User: How does a small protein grip a site made largely of exposed hydrophobic side chains and loop backbone, whose polar groups need new partners once water is displaced? The target is a BclA C-terminal domain-containing protein from Bacillota, and the binder is a 79-residue minibinder.

Target sequence: MILGGTNIPLSNNQSLGNFTVNASNDIFTIPVTGRYHLTYQVNTTTSLLAGTRLLLNASTPIPGSIFSPTLSTSNYSNNLITNLNAGNTISLQLFGILSVVNLVGGGSTGASLTIIRID

Starting binder: DIVVGLFGMNREEARRMMRRLRREVIRRYGSRRRARRIVRIFDRIIALLERGEESEEFERRLNELVYELVEEIKELLNE

This is the structural model for those sequences.
Amino acid sequence: MILGGTNIPLSNNQSLGNFTVNASNDIFTIPVTGRYHLTYQVNTTTSLLAGTRLLLNASTPIPGSIFSPTLSTSNYSNNLITNLNAGNTISLQLFGILSVVNLVGGGSTGASLTIIRID
Amino acid sequence: DIVVGLFGMNREEARRMMRRLRREVIRRYGSRRRARRIVRIFDRIIALLERGEESEEFERRLNELVYELVEEIKELLNE
């Protein structure tokens, strides 16, 4: 059985430039092929057995982006450099067992995703 | 707030996660009686995931085991 995860909506303080985002503010489209620095941070209330990762094209975990599920944590972060093509999508996913997970700080401080083209 | 968990993983990934976290509980808390109960819950979840069913009964039993797992881990961390 495949258990679904939750894309984290990133609606506050968007600075999109040429990036586009879907209506739910959880899928971001890459405008230009290049090398990208990706960084994220997620702060939750109580998190047991949950992890975070970036998904390429809605389904493929980016290997260097994964914060593996742990017994307990409230802060998740990672960063990486990877090549992306125009039209690829990026989303930030909470996965694992999501039994007691709320973003801290009402959205603006609960999660962030930064995508910067370096080449 | 309590949200029933969504794994965001295929079945094999979920089994690997359960096995890895089971080992972590043993490594960090293996001397505690509650850890033995938690290990049994992990084993039940792993066995359920290996059966390959997709039914309302399967989902209900999985959610029950996940809820129990979460409660036992909360208690372990408060000991």
């Amino acid at each position: 059985m495949i258990l679904g995860g939750t894309n984290i909506p990133l609606s506050n303080n968007q600075s999109l430039g040429n990036f586009t985002v879907n209506a739910s503010n959880d899928i971001f489209t890459i405008p230009v092929t290049g090398r990208y620095h990706l960084t994220y941070q997620v702060n939750t209330t109580t998190s047991l057995l949950a992890g975070t990762r970036l998904l390429l094209n809605a389904s493929t975990p980016i290997p260097g982006s994964i914060f593996s599920p742990t017994l307990s944590t409230s802060n998740y972060s990672n960063n990486l450099i990877t090549n992306l093509n125009a039209g690829n999508t990026i989303s930030l996913q909470l996965f694992g067992i999501l039994s007691v997970v709320n973003l801290v700080g009402g959205g603006s401080t609960g999660a962030s995703l930064t995508i910067i083209r370096i080449d | 707030d309590i949200v029933v968990g969504l794994f965001g993983m295929n079945r094999e990934e979920a089994r690997r996660m359960m096995r890895r976290l089971r080992r972590e509980v043993i490594r960090r808390y293996g001397s505690r009686r509650r850890a033995r109960r938690i290990v049994r819950i992990f084993d039940r979840i792993i066995a359920l995931l290996e059966r390959g069913e997709e039914s309302e009964e399967f989902e209900r039993r999985l959610n029950e085991l996940v809820y129990e797992l979460v409660e036992e881990i909360k208690e372990l961390l408060n000991e």

Advisor: It has to match both the shape of the nonpolar surface and the placement of the polar groups. All structures and binding effects here are computed, not measured. Each candidate is compared with the parent sequence, the best design up to that point.

User: What happens with the binder edits L6E and M9V?

Advisor: In the binder's N-terminal loop, L6 grazes target L3 and G96 through L98, while M9 rests on target F95 and G96. Predicted binding is reduced, so the parent stays. No reliable pose emerges, though an added charge near nonpolar residues or a shorter side chain at position 9 could be responsible.

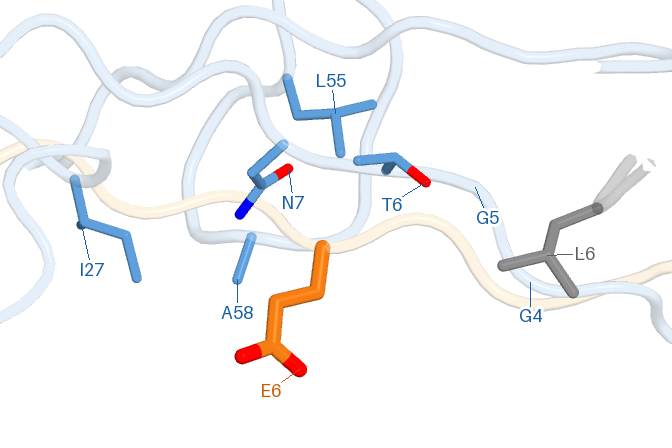
L6E is laid onto the parent's pose near target G4, G5 and T6, with the old side chain gray, the new one orange and target residues blue. Dashes in these pictures mark polar contacts in a single prediction; the text follows the consensus of the predictions, so the two can differ.

User: What about D1T with L21F?

Advisor: D1 has no lasting contact, and L21, in helix 1, lies against target L49, P69 and T70. This is a predicted loss. The binder's placement is uncertain, but phenylalanine may be too bulky for that patch.

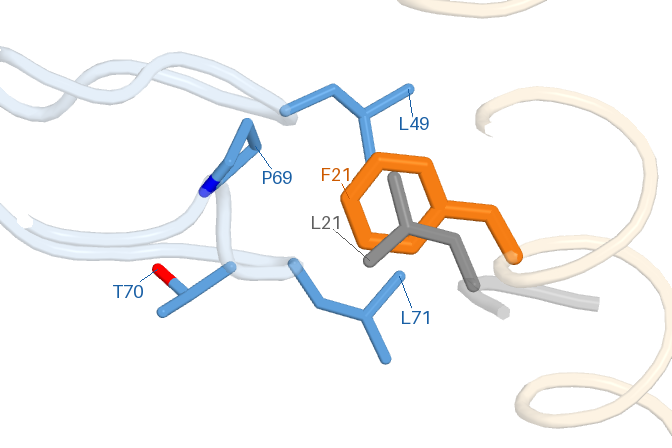
L21F is shown with target L49, P69, T70 and L71.

User: And M9Y with E13Q?

Advisor: M9 covers target F95 and G96, and E13 in helix 1 forms a salt bridge with target R53. Predicted binding is much weaker. There is no dependable pose to inspect, but glutamine cannot keep the charge pair, and tyrosine may fit less readily than flexible methionine.

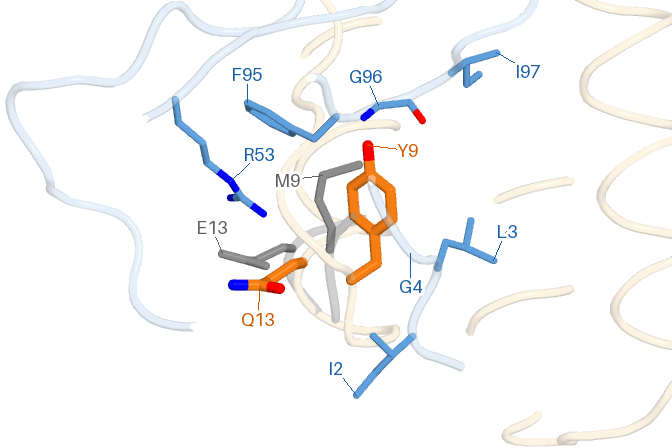
M9Y and E13Q are laid onto the parent's pose near target R53, F95 and G96.

User: How do I2Q and V4F fare?

Advisor: In the loop, I2 touches target V100, and V4 brushes target L98 and S99. The pair gives a predicted gain and becomes the parent sequence. Neither new residue holds a steady contact, so the contacts do not explain the gain.

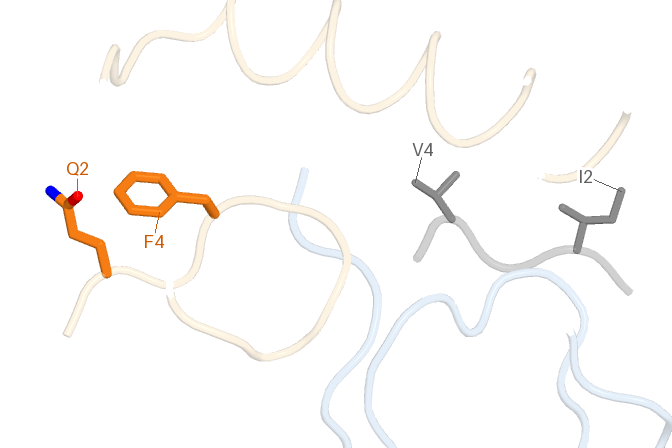
V4F and I2Q are shown with the old binder laid onto the new pose and no target residue near enough to draw.

User: What do F7I and Y67L do?

Advisor: F7 shares a backbone hydrogen bond with target G96, while Y67 in helix 3 has no regular partner on the target. Predicted binding is weaker, and both edits are dropped. I7 keeps the bond and meets target G5 and L98, but binder G8 loses its backbone bond to target L3. Branched isoleucine may distort the loop.

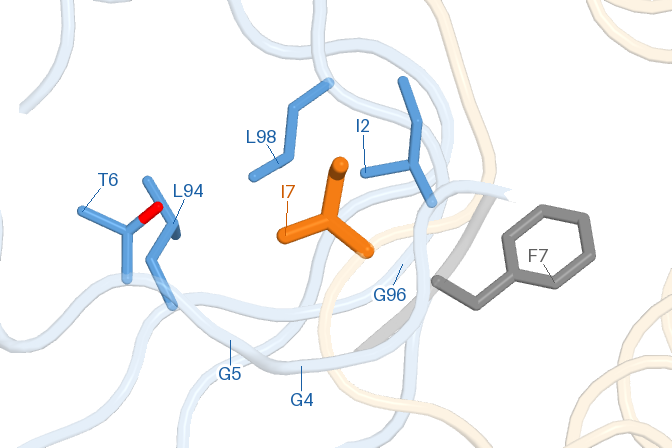
F7I is shown with target G5, G96 and L98.

User: And G5L with M17Y?

Advisor: Binder G5 makes no consistent contact, whereas M17 in helix 1 sits among target L49, P69, G96 and I97. The candidate shows a predicted loss. Its pose is unresolved, and either enlarged residue might cause crowding.

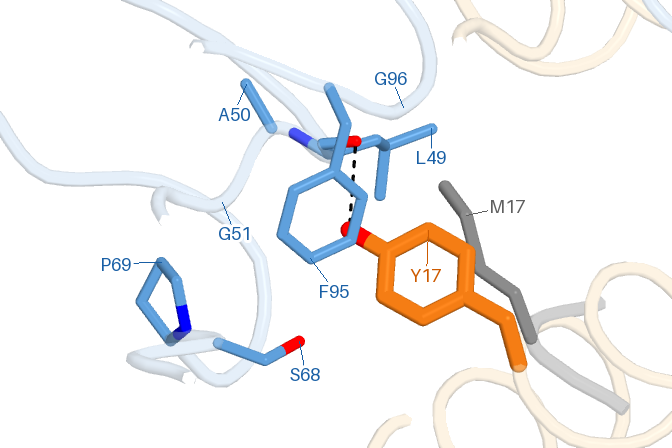
M17Y is shown with target L49, P69, F95 and G96.

User: What about F7Y and V66L?

Advisor: F7 bonds to the backbone of target G96, and V66 in helix 3 leans on target I97. Predicted binding is improved, and both edits carry forward. Y7 keeps the bond and lies against target L3, L98 and L103, while L66 stays on target I97. Fuller hydrophobic coverage from either edit may explain it.

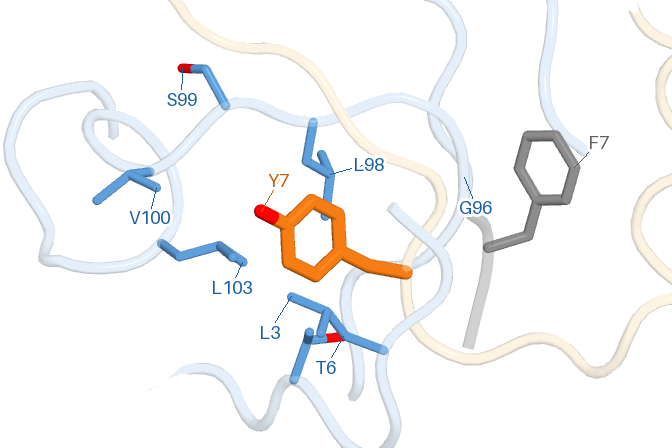
F7Y is shown with target L3, G96, L98 and L103.

User: How about L6Q with E24F?

Advisor: L6 now touches target I97 and shares a backbone bond with target L3. E24 in helix 1 rests on target L71. A large predicted loss follows, without a trustworthy pose. Glutamine may weaken nonpolar packing, or the ring at position 24 may fit poorly.

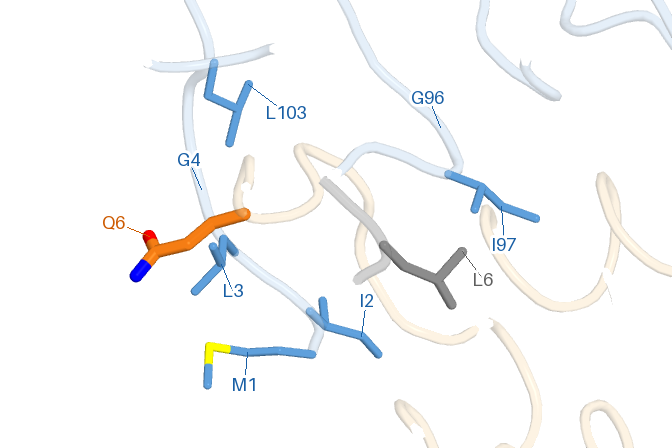
L6Q is laid onto the parent's pose near target L3, G96 and I97.

User: And G5F with I73T?

Advisor: In this parent, binder G5 pairs with the backbone of target L98, and I73 in helix 3 contacts target L49. Predicted binding is greatly reduced. F5 only skims target I97, as T73 does target L49 and L71. The loop may need glycine's close approach, and threonine offers less nonpolar surface than isoleucine.

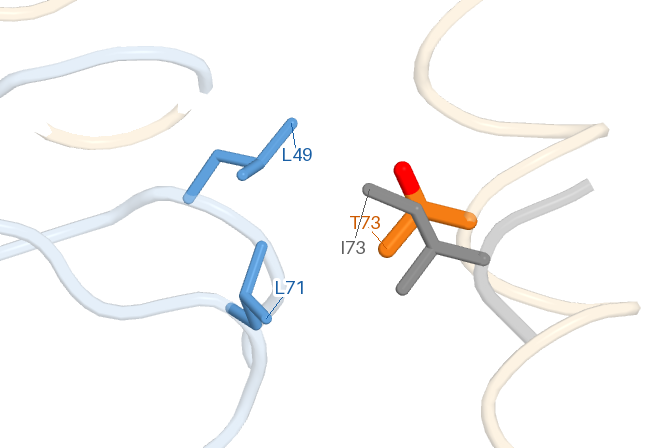
I73T is shown with target L49 and L71.

User: What happens with Y7F and L21N?

Advisor: Y7 lies against target L3, L98 and L103 and bonds to target G96, while L21 touches target L49 and T70. Predicted binding is much stronger, making this the parent sequence.

N21 keeps leucine's contacts, reaches target L71 and hydrogen-bonds to its backbone. F7 retains its backbone bond and now sits among target G4, I97, L98 and S99. Binder Q2 gains contact with target L98 and bonds to the backbone of target S99 and V100, although binder M17 leaves target P69 and I97, and binder M18 also leaves I97. Satisfying exposed backbone groups plausibly outweighs the lost packing, but neither edit can take sole credit.

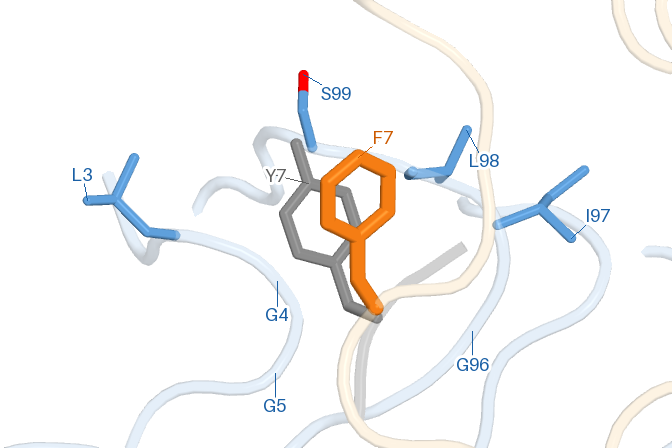
Y7F is shown with target G4, G96, I97, L98 and S99.

User: What about Q2R and N21L?

Advisor: Q2 touches target L98 and bonds to target S99 and V100, and N21 bonds to the backbone of target L71. The predicted loss is large, so the parent stays. The binder shifts, R2 finds no stable partner, and L21 touches only target L49 and T70. Binder V3 and G5 also lose their backbone bonds to target S99 and I97. One or both amides probably help hold the binder in register.

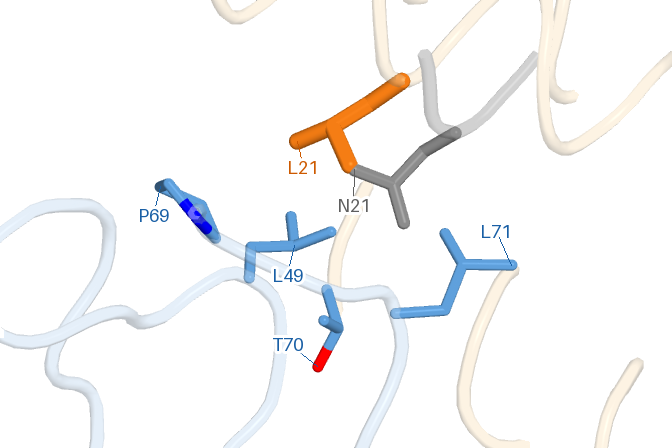
N21L is shown with target L49, P69, T70 and L71.

User: And E13Q with R20E?

Advisor: E13 pairs with target R53. R20 in helix 1 lies along target S68 and T70 and bonds to the S68 backbone. Predicted binding is reduced. Both replacements lose steady contact, and binder M17 trades target A50 and F95 for P69. Losing the salt bridge or arginine's long hydrogen-bond donor likely loosens the helix's hold.

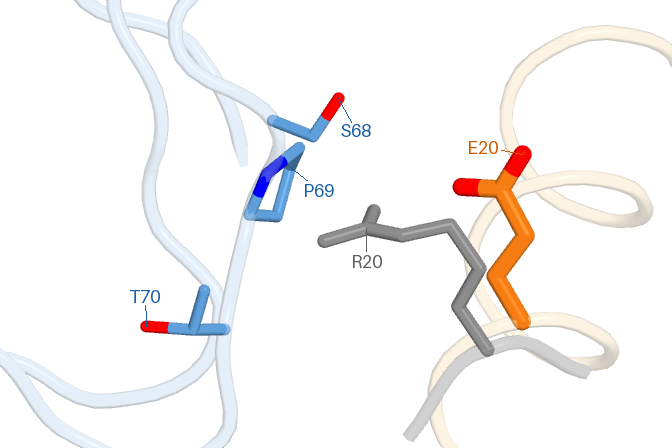
R20E is shown with target S68, P69 and T70.

User: How do R20I and E24S fare?

Advisor: R20 engages target S68 and T70, and E24 covers target T70 and L71. Predicted binding is far weaker. I20 disengages, S24 just grazes target L71, and even distant binder Q2 loses contacts. The shorter side chains probably cannot span the gap to this target loop.

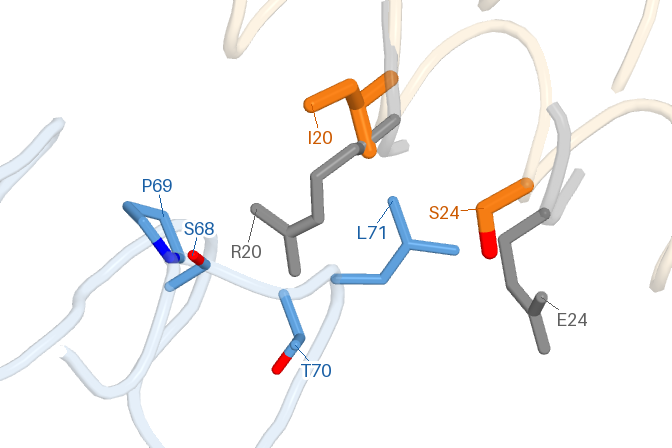
R20I and E24S are shown with target S68, P69, T70 and L71.

User: What do G8T and V25Y do?

Advisor: The backbone of G8 bonds to target R53, and V25 in helix 1 touches target L71. They bring a large predicted loss, with no convincing pose. Threonine may resist a loop shape that glycine allows, or tyrosine may crowd target L71.

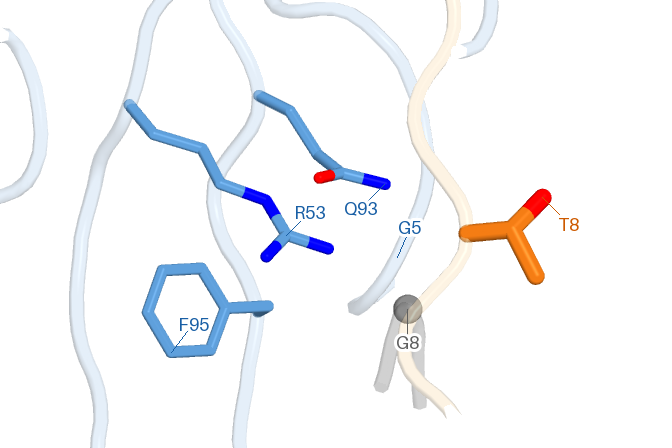
G8T is laid onto the parent's pose near target R53, Q93 and F95.

User: And N21Y with E24Y?

Advisor: Both contact target T70 and L71, and N21 also touches target L49 and bonds to the L71 backbone. Predicted binding is sharply reduced. Y24 keeps its neighbors, but Y21 retains only target L49. The binder shifts, its loop makes different backbone bonds, and Q2 lets go of target S99. A bulky ring seems unable to reproduce asparagine's close polar fit, though Y24 may contribute.

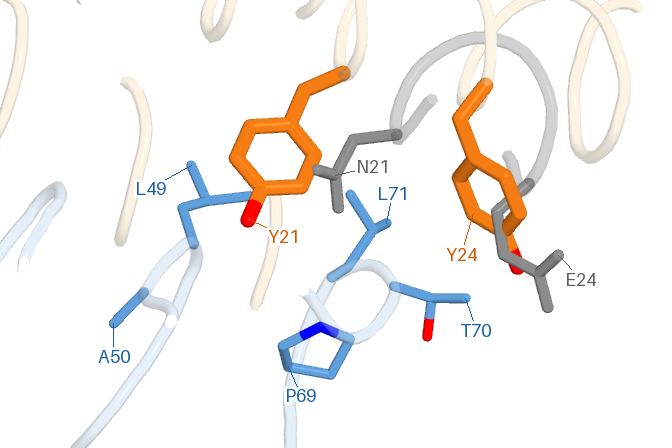
N21Y and E24Y are shown with target L49, T70 and L71.

User: What about M9Q and N21H?

Advisor: M9 rests on target F95 and G96, and N21 sits among target L49, T70 and L71. The candidate has a large predicted loss and cannot be placed reliably. Glutamine may be too polar for target F95, and histidine may not match asparagine's bonding geometry.

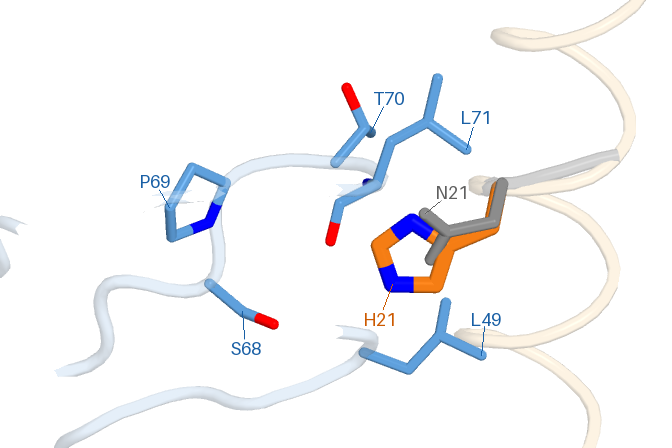
N21H is laid onto the parent's pose near target L49, T70 and L71.

User: How about F4V with G5S?

Advisor: F4 now contacts target L98, and binder G5 shares a backbone bond with target I97. Predicted binding is much weaker. Neither replacement stays in contact, and binder Q2 loses its bonds to the backbone of target S99 and V100. The loop appears to attach as a unit, so a local change can cost its neighbors too.

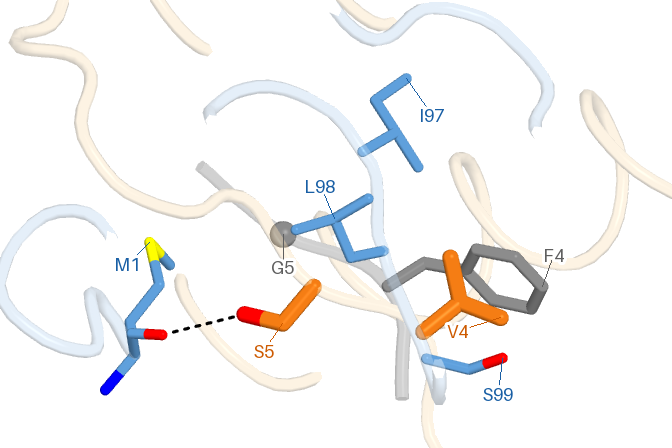
G5S and F4V are shown with target I97, L98 and S99.

User: And E13R with L69F?

Advisor: E13 makes the salt bridge to target R53, and L69 in helix 3 meets target L49. The result is a large predicted loss with an uncertain pose. Repulsion between the arginines is plausible, although the added ring could also interfere.

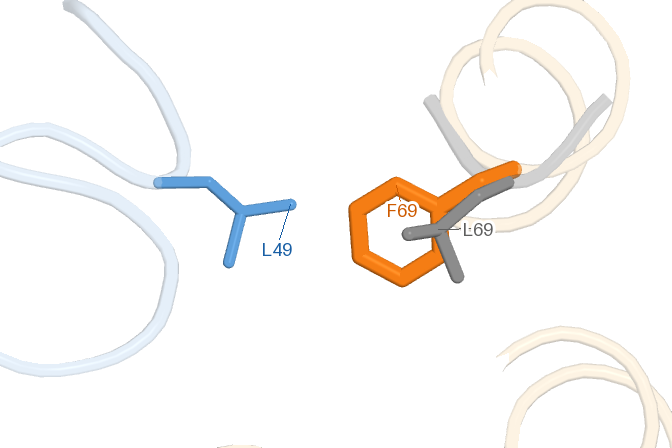
L69F is laid onto the parent's pose near target L49.

User: Which design comes out best, and what does this target want?

Advisor: The candidate from Y7F and L21N is best, with far stronger predicted binding than the start. It carries I2Q, V4F, L21N and V66L, with position 7 back to phenylalanine.

Final binder: DQVFGLFGMNREEARRMMRRNRREVIRRYGSRRRARRIVRIFDRIIALLERGEESEEFERRLNELLYELVEEIKELLNE

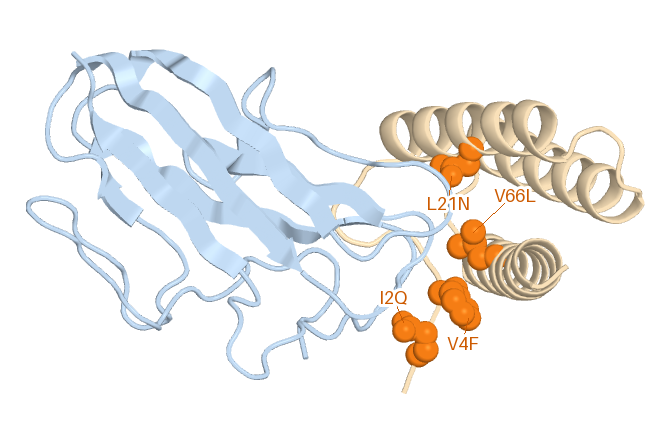
The final complex shows the target in pale blue, the binder in pale orange and side chains that differ from the start as orange spheres.

Because edits come in pairs, preferences at single positions are inferences. The predictions favor a binder loop that hydrogen-bonds along target G96 to V100, with glutamine at 2, phenylalanines at 4 and 7 against target L98, glycines at 5 and 8, and methionine at 9 on target F95.

In helix 1, they favor acidic E13 opposite target R53, flexible M17 by target L49 and F95, and the compact amide of N21 at the backbone of target L71. Long R20 and E24 and small, nonpolar V25 line the same target loop. Helix 3 adds aliphatic contacts, with L66 on target I97, L69 on target L49, and V70 and K74 on target L48.

The predictions disfavor replacing the loop glycines, removing or reversing the charge at 13, shortening 20 and 24, and adding aromatic rings along the binding face of helix 1.